# Fitting an antibody Fv to a helix and loop of a DUF86 protein

The surface covered by this antibody Fv consisted of a helical stretch bearing both hydrophobic and charged side chains, the edge of a neighbouring helix, and a nearby loop. It belongs to a DUF86 domain-containing protein from Bacteroidales.

Target sequence: MKDDRPYIDHILQAITKIRKYTENLTREEFENDELIQDAVIRNIEIIGEATKNLSKEFRKIHSNVPWRAMSGMRDKLIHDYVGIDFDVVWETIKEDMPILEDALKDL

Starting Fv: VH: EVQLQQSGAELVRPGASVKLSCTTSGFTITKADLHWVKQRPEQGLEWIGRLHTLLEEIKYDPKFQGKATITVDTSSNTAYLHLSSLTSEDTAVYYCDGLDSKTGQFYWGPGTSVTVSS VL: DIVMTQSPSSLTVTTGEKVTMTCKSSQSLVQRLKKKDGLTWYQQKPGQSPKLLIYWASTRYSGVPDRFTGSGSGTDFTLSISGVQAEDLAVYYCQNRGQVPSTFGAGTKLELK

Structure prediction before any mutation:
């Protein structure tokens, strides 16, 4: 839409929440905590949906950000027939989320 | 030591409102999937709604929309069930149940008896 | 709403017998993300709060005796009690806990002869 700022704020808030929920967990603890899993998955969906609502102009100006990967994040991490891929989700949380947050906080 | 505590029995008149409480002790409510359940005398269990504390998301059975309102006060580790416009159909025991996500332990409260009498 | 149908409504048995009761849902209870059925079994003794027996259709809750077994998937679920004991006198409820709105079955009352 005309104003992309609310969607960027939603994405940043979602990333911050995911990092906060998981900052003091081991992978094993994450795999065994369904409340945290629900919260992480919901925020991954928020990232995807908010990214899809960004204007094409905004995404073009900031083409260094992997917008396509962000919008497809849920499908990458969660399989309809297999369920949650905990290895990939955990890697995304620990390795990708900090990089995305840094890229987005500069606007 | 770890448990759900519920407020005491209520005797109320038709048309009144009541606020029931459910307090966690031994774990924090911010790490709970907490549900409210109704049981009329000598009848089965009816799900009212649930609170997902991390998502701050509350969902209701459509039958209880407008009748029941769930709220939470995290500073006191207490969830509340508001029941409005009480009728004899609301005479029941109201339970809260909760899953402590960290430990996987599951708890039912002792229930709060509500009697609606003219 | 998902309708949960329990049968039978009541059972009368003697101590030591095997008891089987069923719970059928009007829709699949499989949670695709978890690859498990969101089906829960409770025991409620007279005058008491319900107690959790089985969750995820077949996982026995901590402290529940081995004689209680949950099985089934999709829409058809079974609770079995091998070697029923006097303390098992109760009403047994199934619940769709995995989907909103959550719903309970009407219960199966277990009576001892």

All structures and outcomes here were computed, and no binding was measured. Binder residues are marked VH or VL and numbered sequentially along each chain, without an antibody numbering scheme; unmarked residues belong to the target. Each variant was made from the best design so far, the incumbent, and compared with it.

In the starting model, CDR-H2 lay across target Y21, L35, I36, D38, A39 and R42. CDR-L1 reached D38 and the loop from I78 to I84, while VL W56 hydrogen-bonded to E34.

## The helix around target D38

The first variant, VH L55Y/S101A, was disfavored by the calculation. VH L55 had packed against A39 and R42, and VH S101 against L35, but the variant could not be placed reliably on the target. Tyrosine may have been too bulky beside the helix, although the loss of the serine hydroxyl could also have mattered.

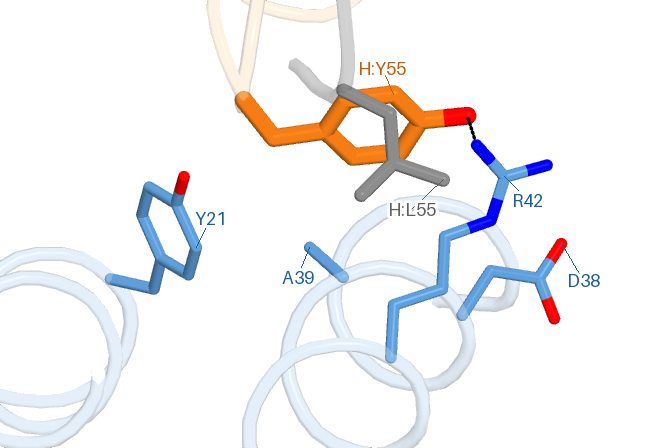
VH L55Y near target Y21, D38, A39 and R42, with the old side chain gray, the new one orange and target residues blue. The close-ups each come from a single predicted structure, whose polar contacts are dashed; only those that persist from model to model count as bonds in the text.

VH T28D/VL K34R was strongly favored and became the incumbent. VL K34 had formed a salt bridge with D38 and touched I84. Arginine gave up I84 but kept the bridge, lay against E34, and hydrogen-bonded to Q37 and the E34 backbone. Its guanidinium group can serve several acceptors at once, which plausibly suited this polar site. Nearby, VH H52 gained a hydrogen bond to D38, and VH D33 and VH L99 settled against L35. VH position 28 had no lasting target contact with either residue, though an indirect contribution remained possible.

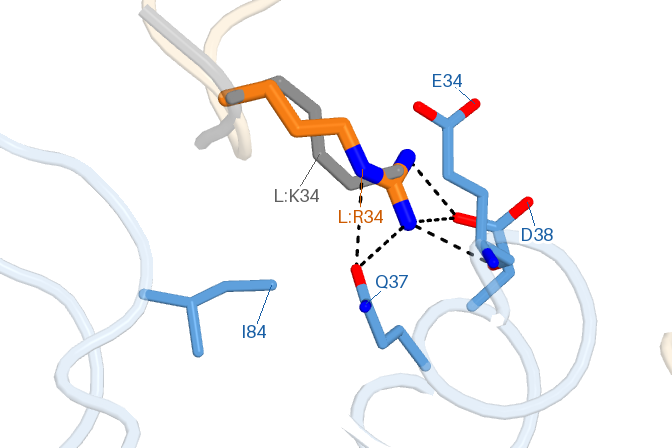
VL K34R with target E34, Q37, D38 and I84.

VH L99Y/VL R34N was predicted to destabilize the complex greatly. The tyrosine still packed on L35 and added target D33, but the asparagine only grazed Q37 and F86. The arginine's salt bridge and hydrogen bonds were gone, as was the bond from VL W56 to E34. A short, neutral amide probably could not span the site.

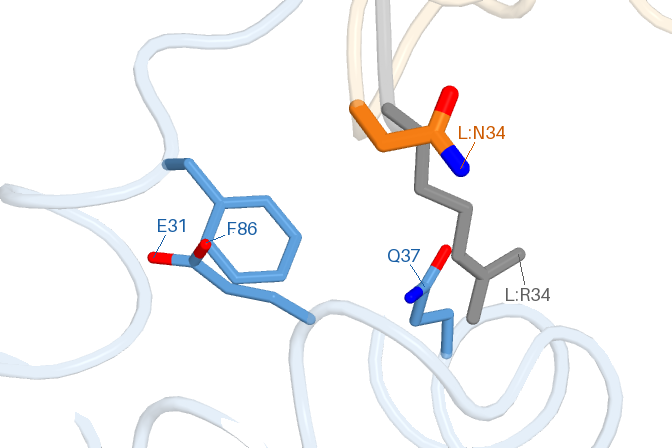
VL R34N with target E31, Q37 and F86, the old binder laid onto the new pose.

The calculation favored VL R32N/L33W, and both changes were carried forward. VL R32 had sat close to the like-charged R74, and asparagine removed that apparent repulsion. VL L33 had packed on I84 and shared a backbone hydrogen bond with it. Tryptophan preserved both interactions and extended over Q37, D38, I41 and I78, its broad ring linking helix to loop. Either charge relief or fuller packing could have explained the gain.

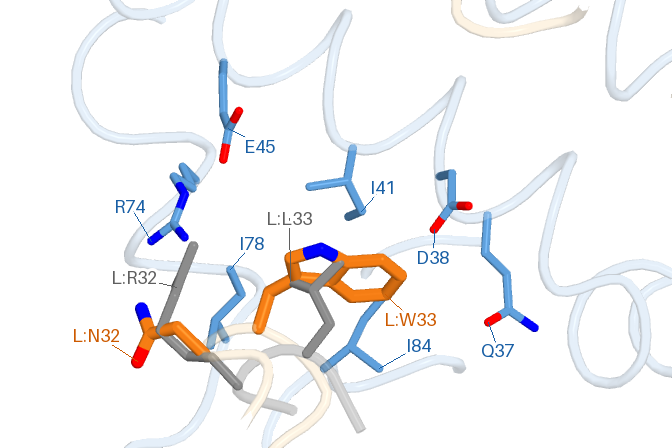
VL L33W and VL R32N with target Q37, D38, I41, R74, I78 and I84.

## The patches at target L35 and I84

VH L54Y/L99G was strongly disfavored. VH L54 had rested against Y21, L35 and I36, with VH L99 also covering L35. No dependable binding pose emerged for the variant. Crowding by the tyrosine and a gap left by the glycine were both reasonable explanations.

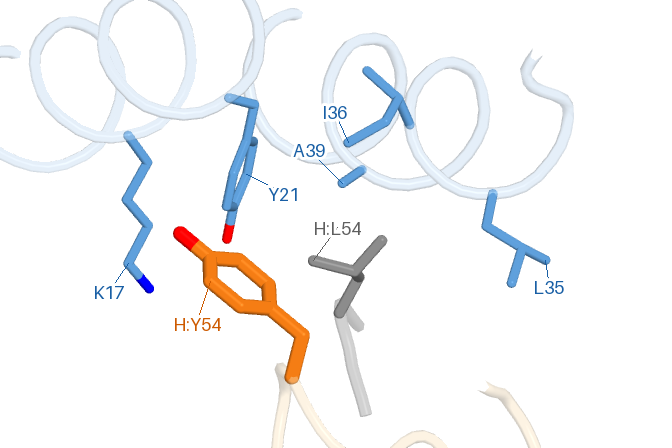
VH L54Y near target Y21, L35 and I36, the variant laid onto the earlier design's pose.

VH A32V/VL W33R was predicted to destabilize the complex. Valine, like alanine before it, scarcely reached L35. The arginine formed salt bridges with D38 and E45 and kept the contacts with I41 and I84, including the backbone bond. However, it lost the ring's packing on Q37, D38 and I78, while VH D33 and VH L99 left L35. New ion pairs apparently did not make up for the lost packing.

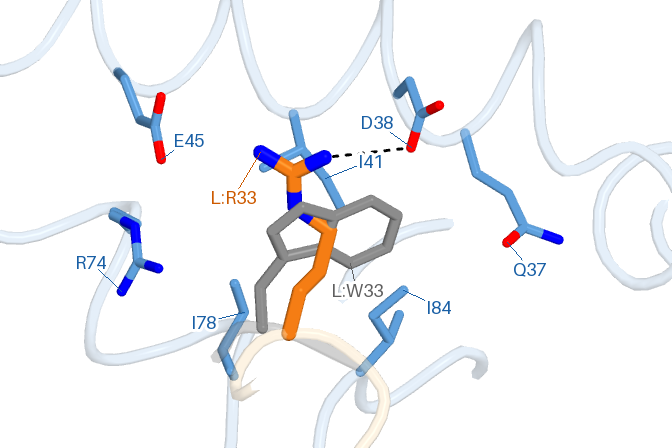
VL W33R with target Q37, D38, I41, E45, I78 and I84.

With VH K31P/L99V, the calculation turned sharply against the complex. VH K31 had only brushed L35, whereas VH L99 had packed on it. The variant's position on the target was too uncertain to interpret. Proline might have distorted CDR-H1, or the shorter, branched valine might have fallen short of L35.

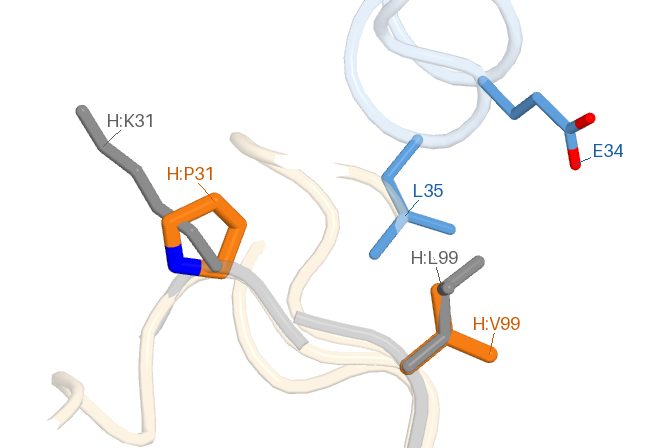
VH L99V and VH K31P near target E34 and L35, the variant laid onto the earlier design's pose.

VL R34S/Y55F was also heavily disfavored. It removed the arginine that engaged E34, Q37 and D38, along with the hydroxyl of a framework tyrosine at the fringe of E34. The model settled on no trustworthy arrangement. Serine's lack of reach and charge seemed the likelier cause, given the earlier result with asparagine.

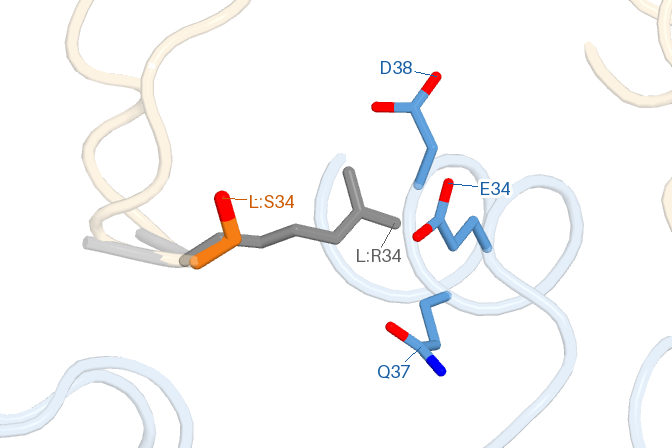
VL R34S with target E34, Q37 and D38.

VH L54T/VL W33F was predicted to be less stable than the incumbent. Threonine retained Y21 and I36 but lost L35. Phenylalanine still packed on D38, I41, I78 and I84, but lost Q37 and the backbone bond to I84. The pose shifted, bringing VH K31 to N24, L25 and E29 and breaking the bond from VH H52 to D38. The smaller side chains may have held the Fv less precisely.

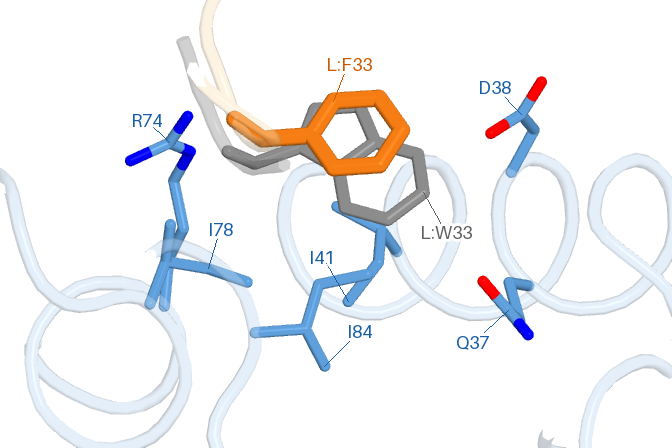
VL W33F with target Q37, D38, I41, I78 and I84.

## The rim around target E34

The calculation disfavored VH A32G/VL Y55W. Glycine remained as marginal to L35 as alanine had been, and tryptophan lost the tyrosine's faint touch on E34. VH L55 even gained packing on A39, so the contacts offered little explanation.

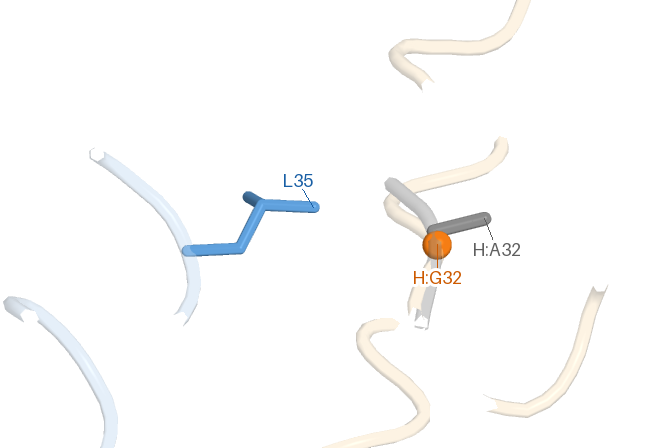
VH A32G beside target L35.

VL Y55R/S102F was predicted to stabilize the complex and became the new incumbent. Where tyrosine had hardly reached E34, arginine formed a salt bridge with it. A long, positive side chain thus brought a framework position into the interface, opposite an acidic residue. VL position 102, in CDR-L3, made no persistent target contact before or after. The bridge was the visible explanation, but the two changes were not tested apart.

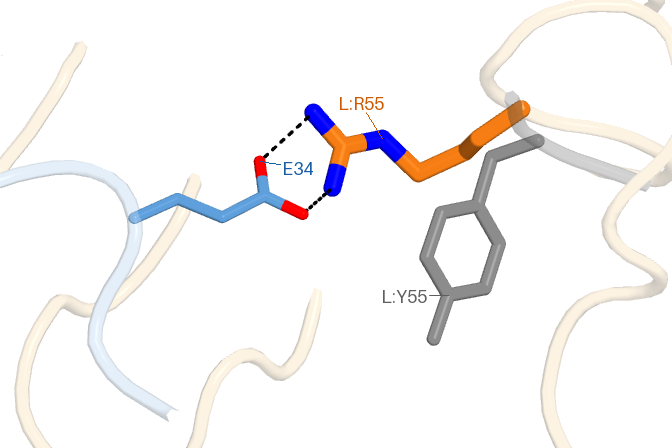
VL Y55R with target E34.

VH L99F/VL R34G was disfavored by a wide margin. Phenylalanine packed on target D33 and L35, much as tyrosine had. Glycine abandoned E34, Q37 and D38 and merely skimmed G83. The hydrogen bonds from VH H52 to D38 and from VH L54 to Y21 also disappeared, suggesting that the arginine had helped to seat both chains.

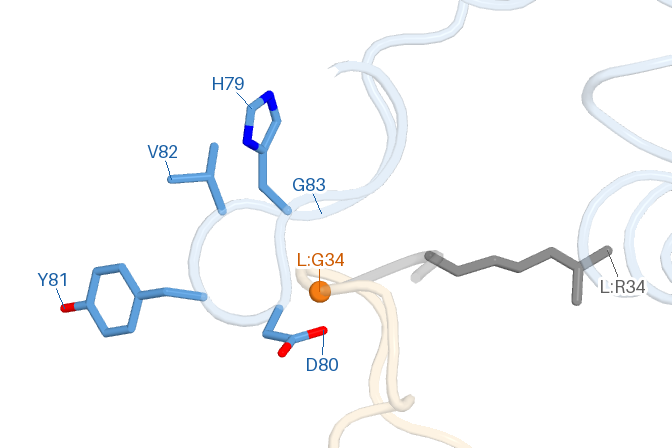
VL R34G with target residues H79 to G83, the old binder laid onto the new pose.

## CDR-H2 and its neighbouring loops

VH L54P/L99K was predicted to destabilize the complex. Proline lost the leucine's packing and its backbone hydrogen bond to Y21, making only glancing contact with target D33 and I36. Lysine left L35 for a salt bridge with E34 and a hydrogen bond to the target N32 backbone. The pose moved, and VH K31 paired with E29. These polar gains seemed a poor exchange for covering the hydrophobic patch.

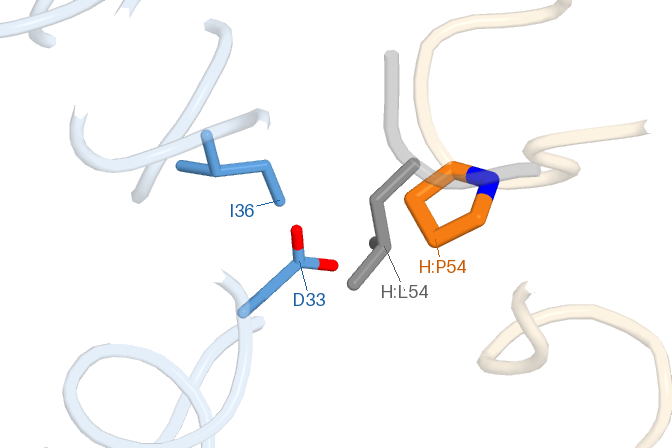
VH L54P with target D33 and I36, the old binder laid onto the new pose.

A large destabilization was predicted for VH L55P/S101D. In the incumbent, VH L55 packed on D38 and R42, while VH S101 touched L35 and hydrogen-bonded to target D33. The variant yielded no credible docking geometry. Proline could have bent CDR-H2, and aspartate would have placed a negative charge beside target D33.

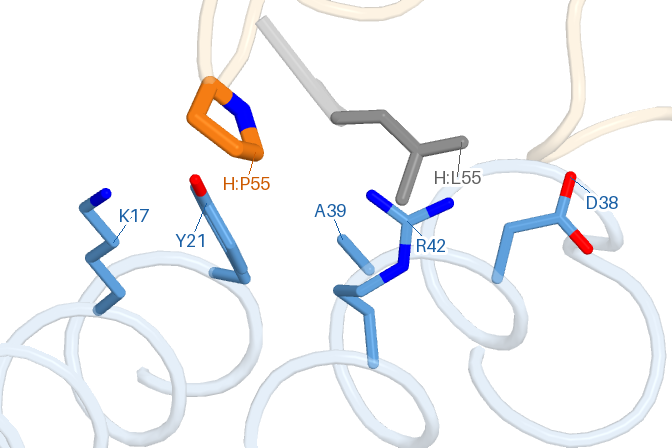
VH L55P near target D38, A39 and R42, the variant laid onto the earlier design's pose.

VH D33E/L54S was disfavored. Glutamate packed on L35 as aspartate had. Serine kept the backbone bond to Y21 and the contact with L35, but no longer packed on Y21 or I36. A salt bridge between VH E56 and K17 was lost too. The backbone bond survived without the leucine, which suggested that the side chain's value lay in its nonpolar surface.

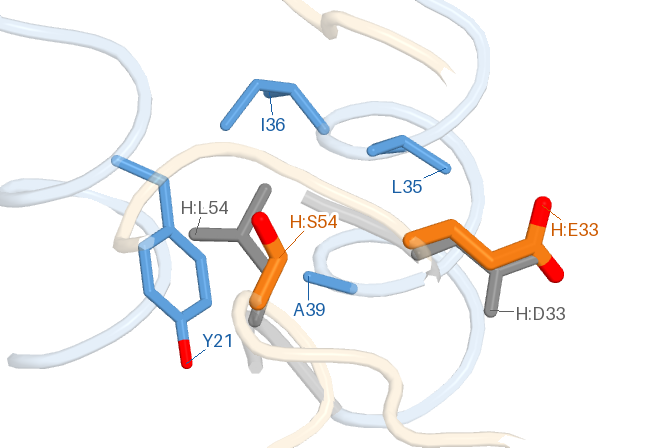
VH L54S and VH D33E with target Y21, L35, I36 and A39.

The calculation strongly disfavored VH K31R/L54G. Arginine exchanged the lysine's light touch on L35 for a salt bridge with E29 and a hydrogen bond to the N24 backbone. Glycine left only a trace of contact with Y21, while VH L99 lost L35 and VH E56 lost K17. Again, peripheral polar contacts did not appear to replace central packing.

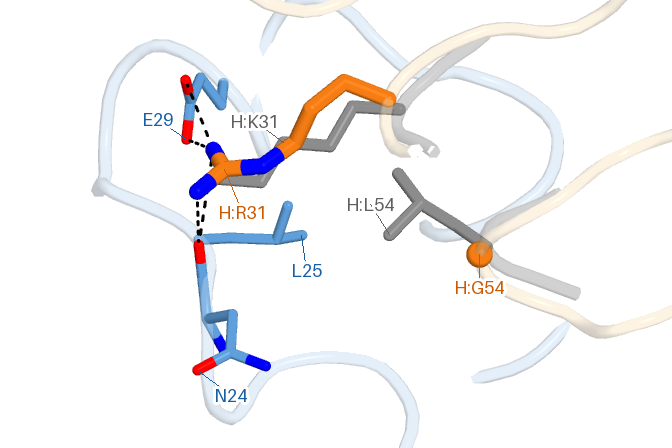
VH L54G and VH K31R with target N24, L25 and E29, the old binder laid onto the new pose.

VH H52W/VL Q31K was predicted to destabilize the complex severely. Histidine had packed on L35 and hydrogen-bonded to D38; tryptophan did neither, lying against D38 and A39 instead. Lysine formed a salt bridge with D38, which glutamine had barely reached, but the bridge from VH E56 to K17 was lost. The larger ring may have displaced CDR-H2, although the lysine could also have crowded the partners of D38.

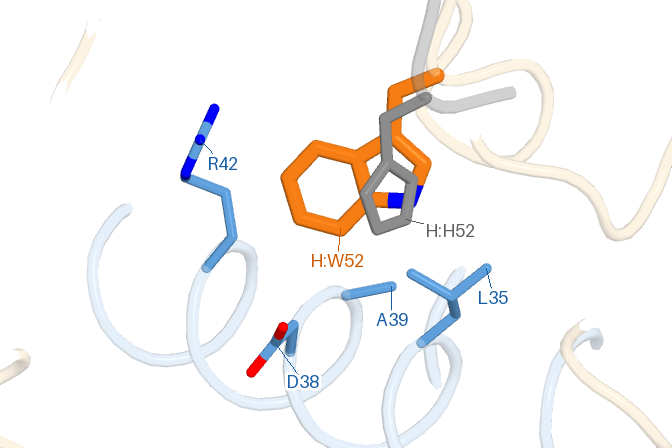
VH H52W with target L35, D38, A39 and R42.

## The interface as a whole

The best design was the incumbent established by VL Y55R/S102F. It carried VH T28D and VL R32N/L33W/K34R/Y55R/S102F, had a confidently modelled interface, and was strongly favored over the start by the calculation.

Final Fv: VH: EVQLQQSGAELVRPGASVKLSCTTSGFDITKADLHWVKQRPEQGLEWIGRLHTLLEEIKYDPKFQGKATITVDTSSNTAYLHLSSLTSEDTAVYYCDGLDSKTGQFYWGPGTSVTVSS VL: DIVMTQSPSSLTVTTGEKVTMTCKSSQSLVQNWRKKDGLTWYQQKPGQSPKLLIRWASTRYSGVPDRFTGSGSGTDFTLSISGVQAEDLAVYYCQNRGQVPFTFGAGTKLELK

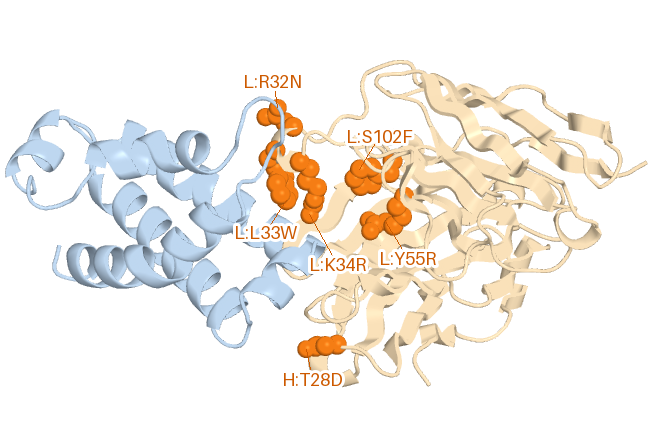
The whole final complex, with the target pale blue, the binder pale orange and side chains that differ from the start as orange spheres.

Because changes came in pairs, the preferences at single positions remained inferences. In VL, the predictions favored arginine at 34 to engage target E34, Q37 and D38, and tryptophan at 33 to cover I41, I78 and I84. They also favored a neutral residue at VL 32 beside R74, and arginine at VL 55, joining VL W56 at E34.

In VH, they favored keeping leucines at 54 and 99 around the hydrophobic patch at L35, and leucine at 55 against D38 and R42. Compact polar residues, VH H52 and VH S101, supplied hydrogen bonds to target D38 and D33, while VH E56 and VH E57 paired with K17 and R42 at the edge.

The predictions argued against short side chains at VL 34, prolines or added aromatic bulk in CDR-H2, and smaller or larger replacements for the VH leucines. They also disfavored new salt bridges that came at the expense of packing on L35 or the I78–I84 loop.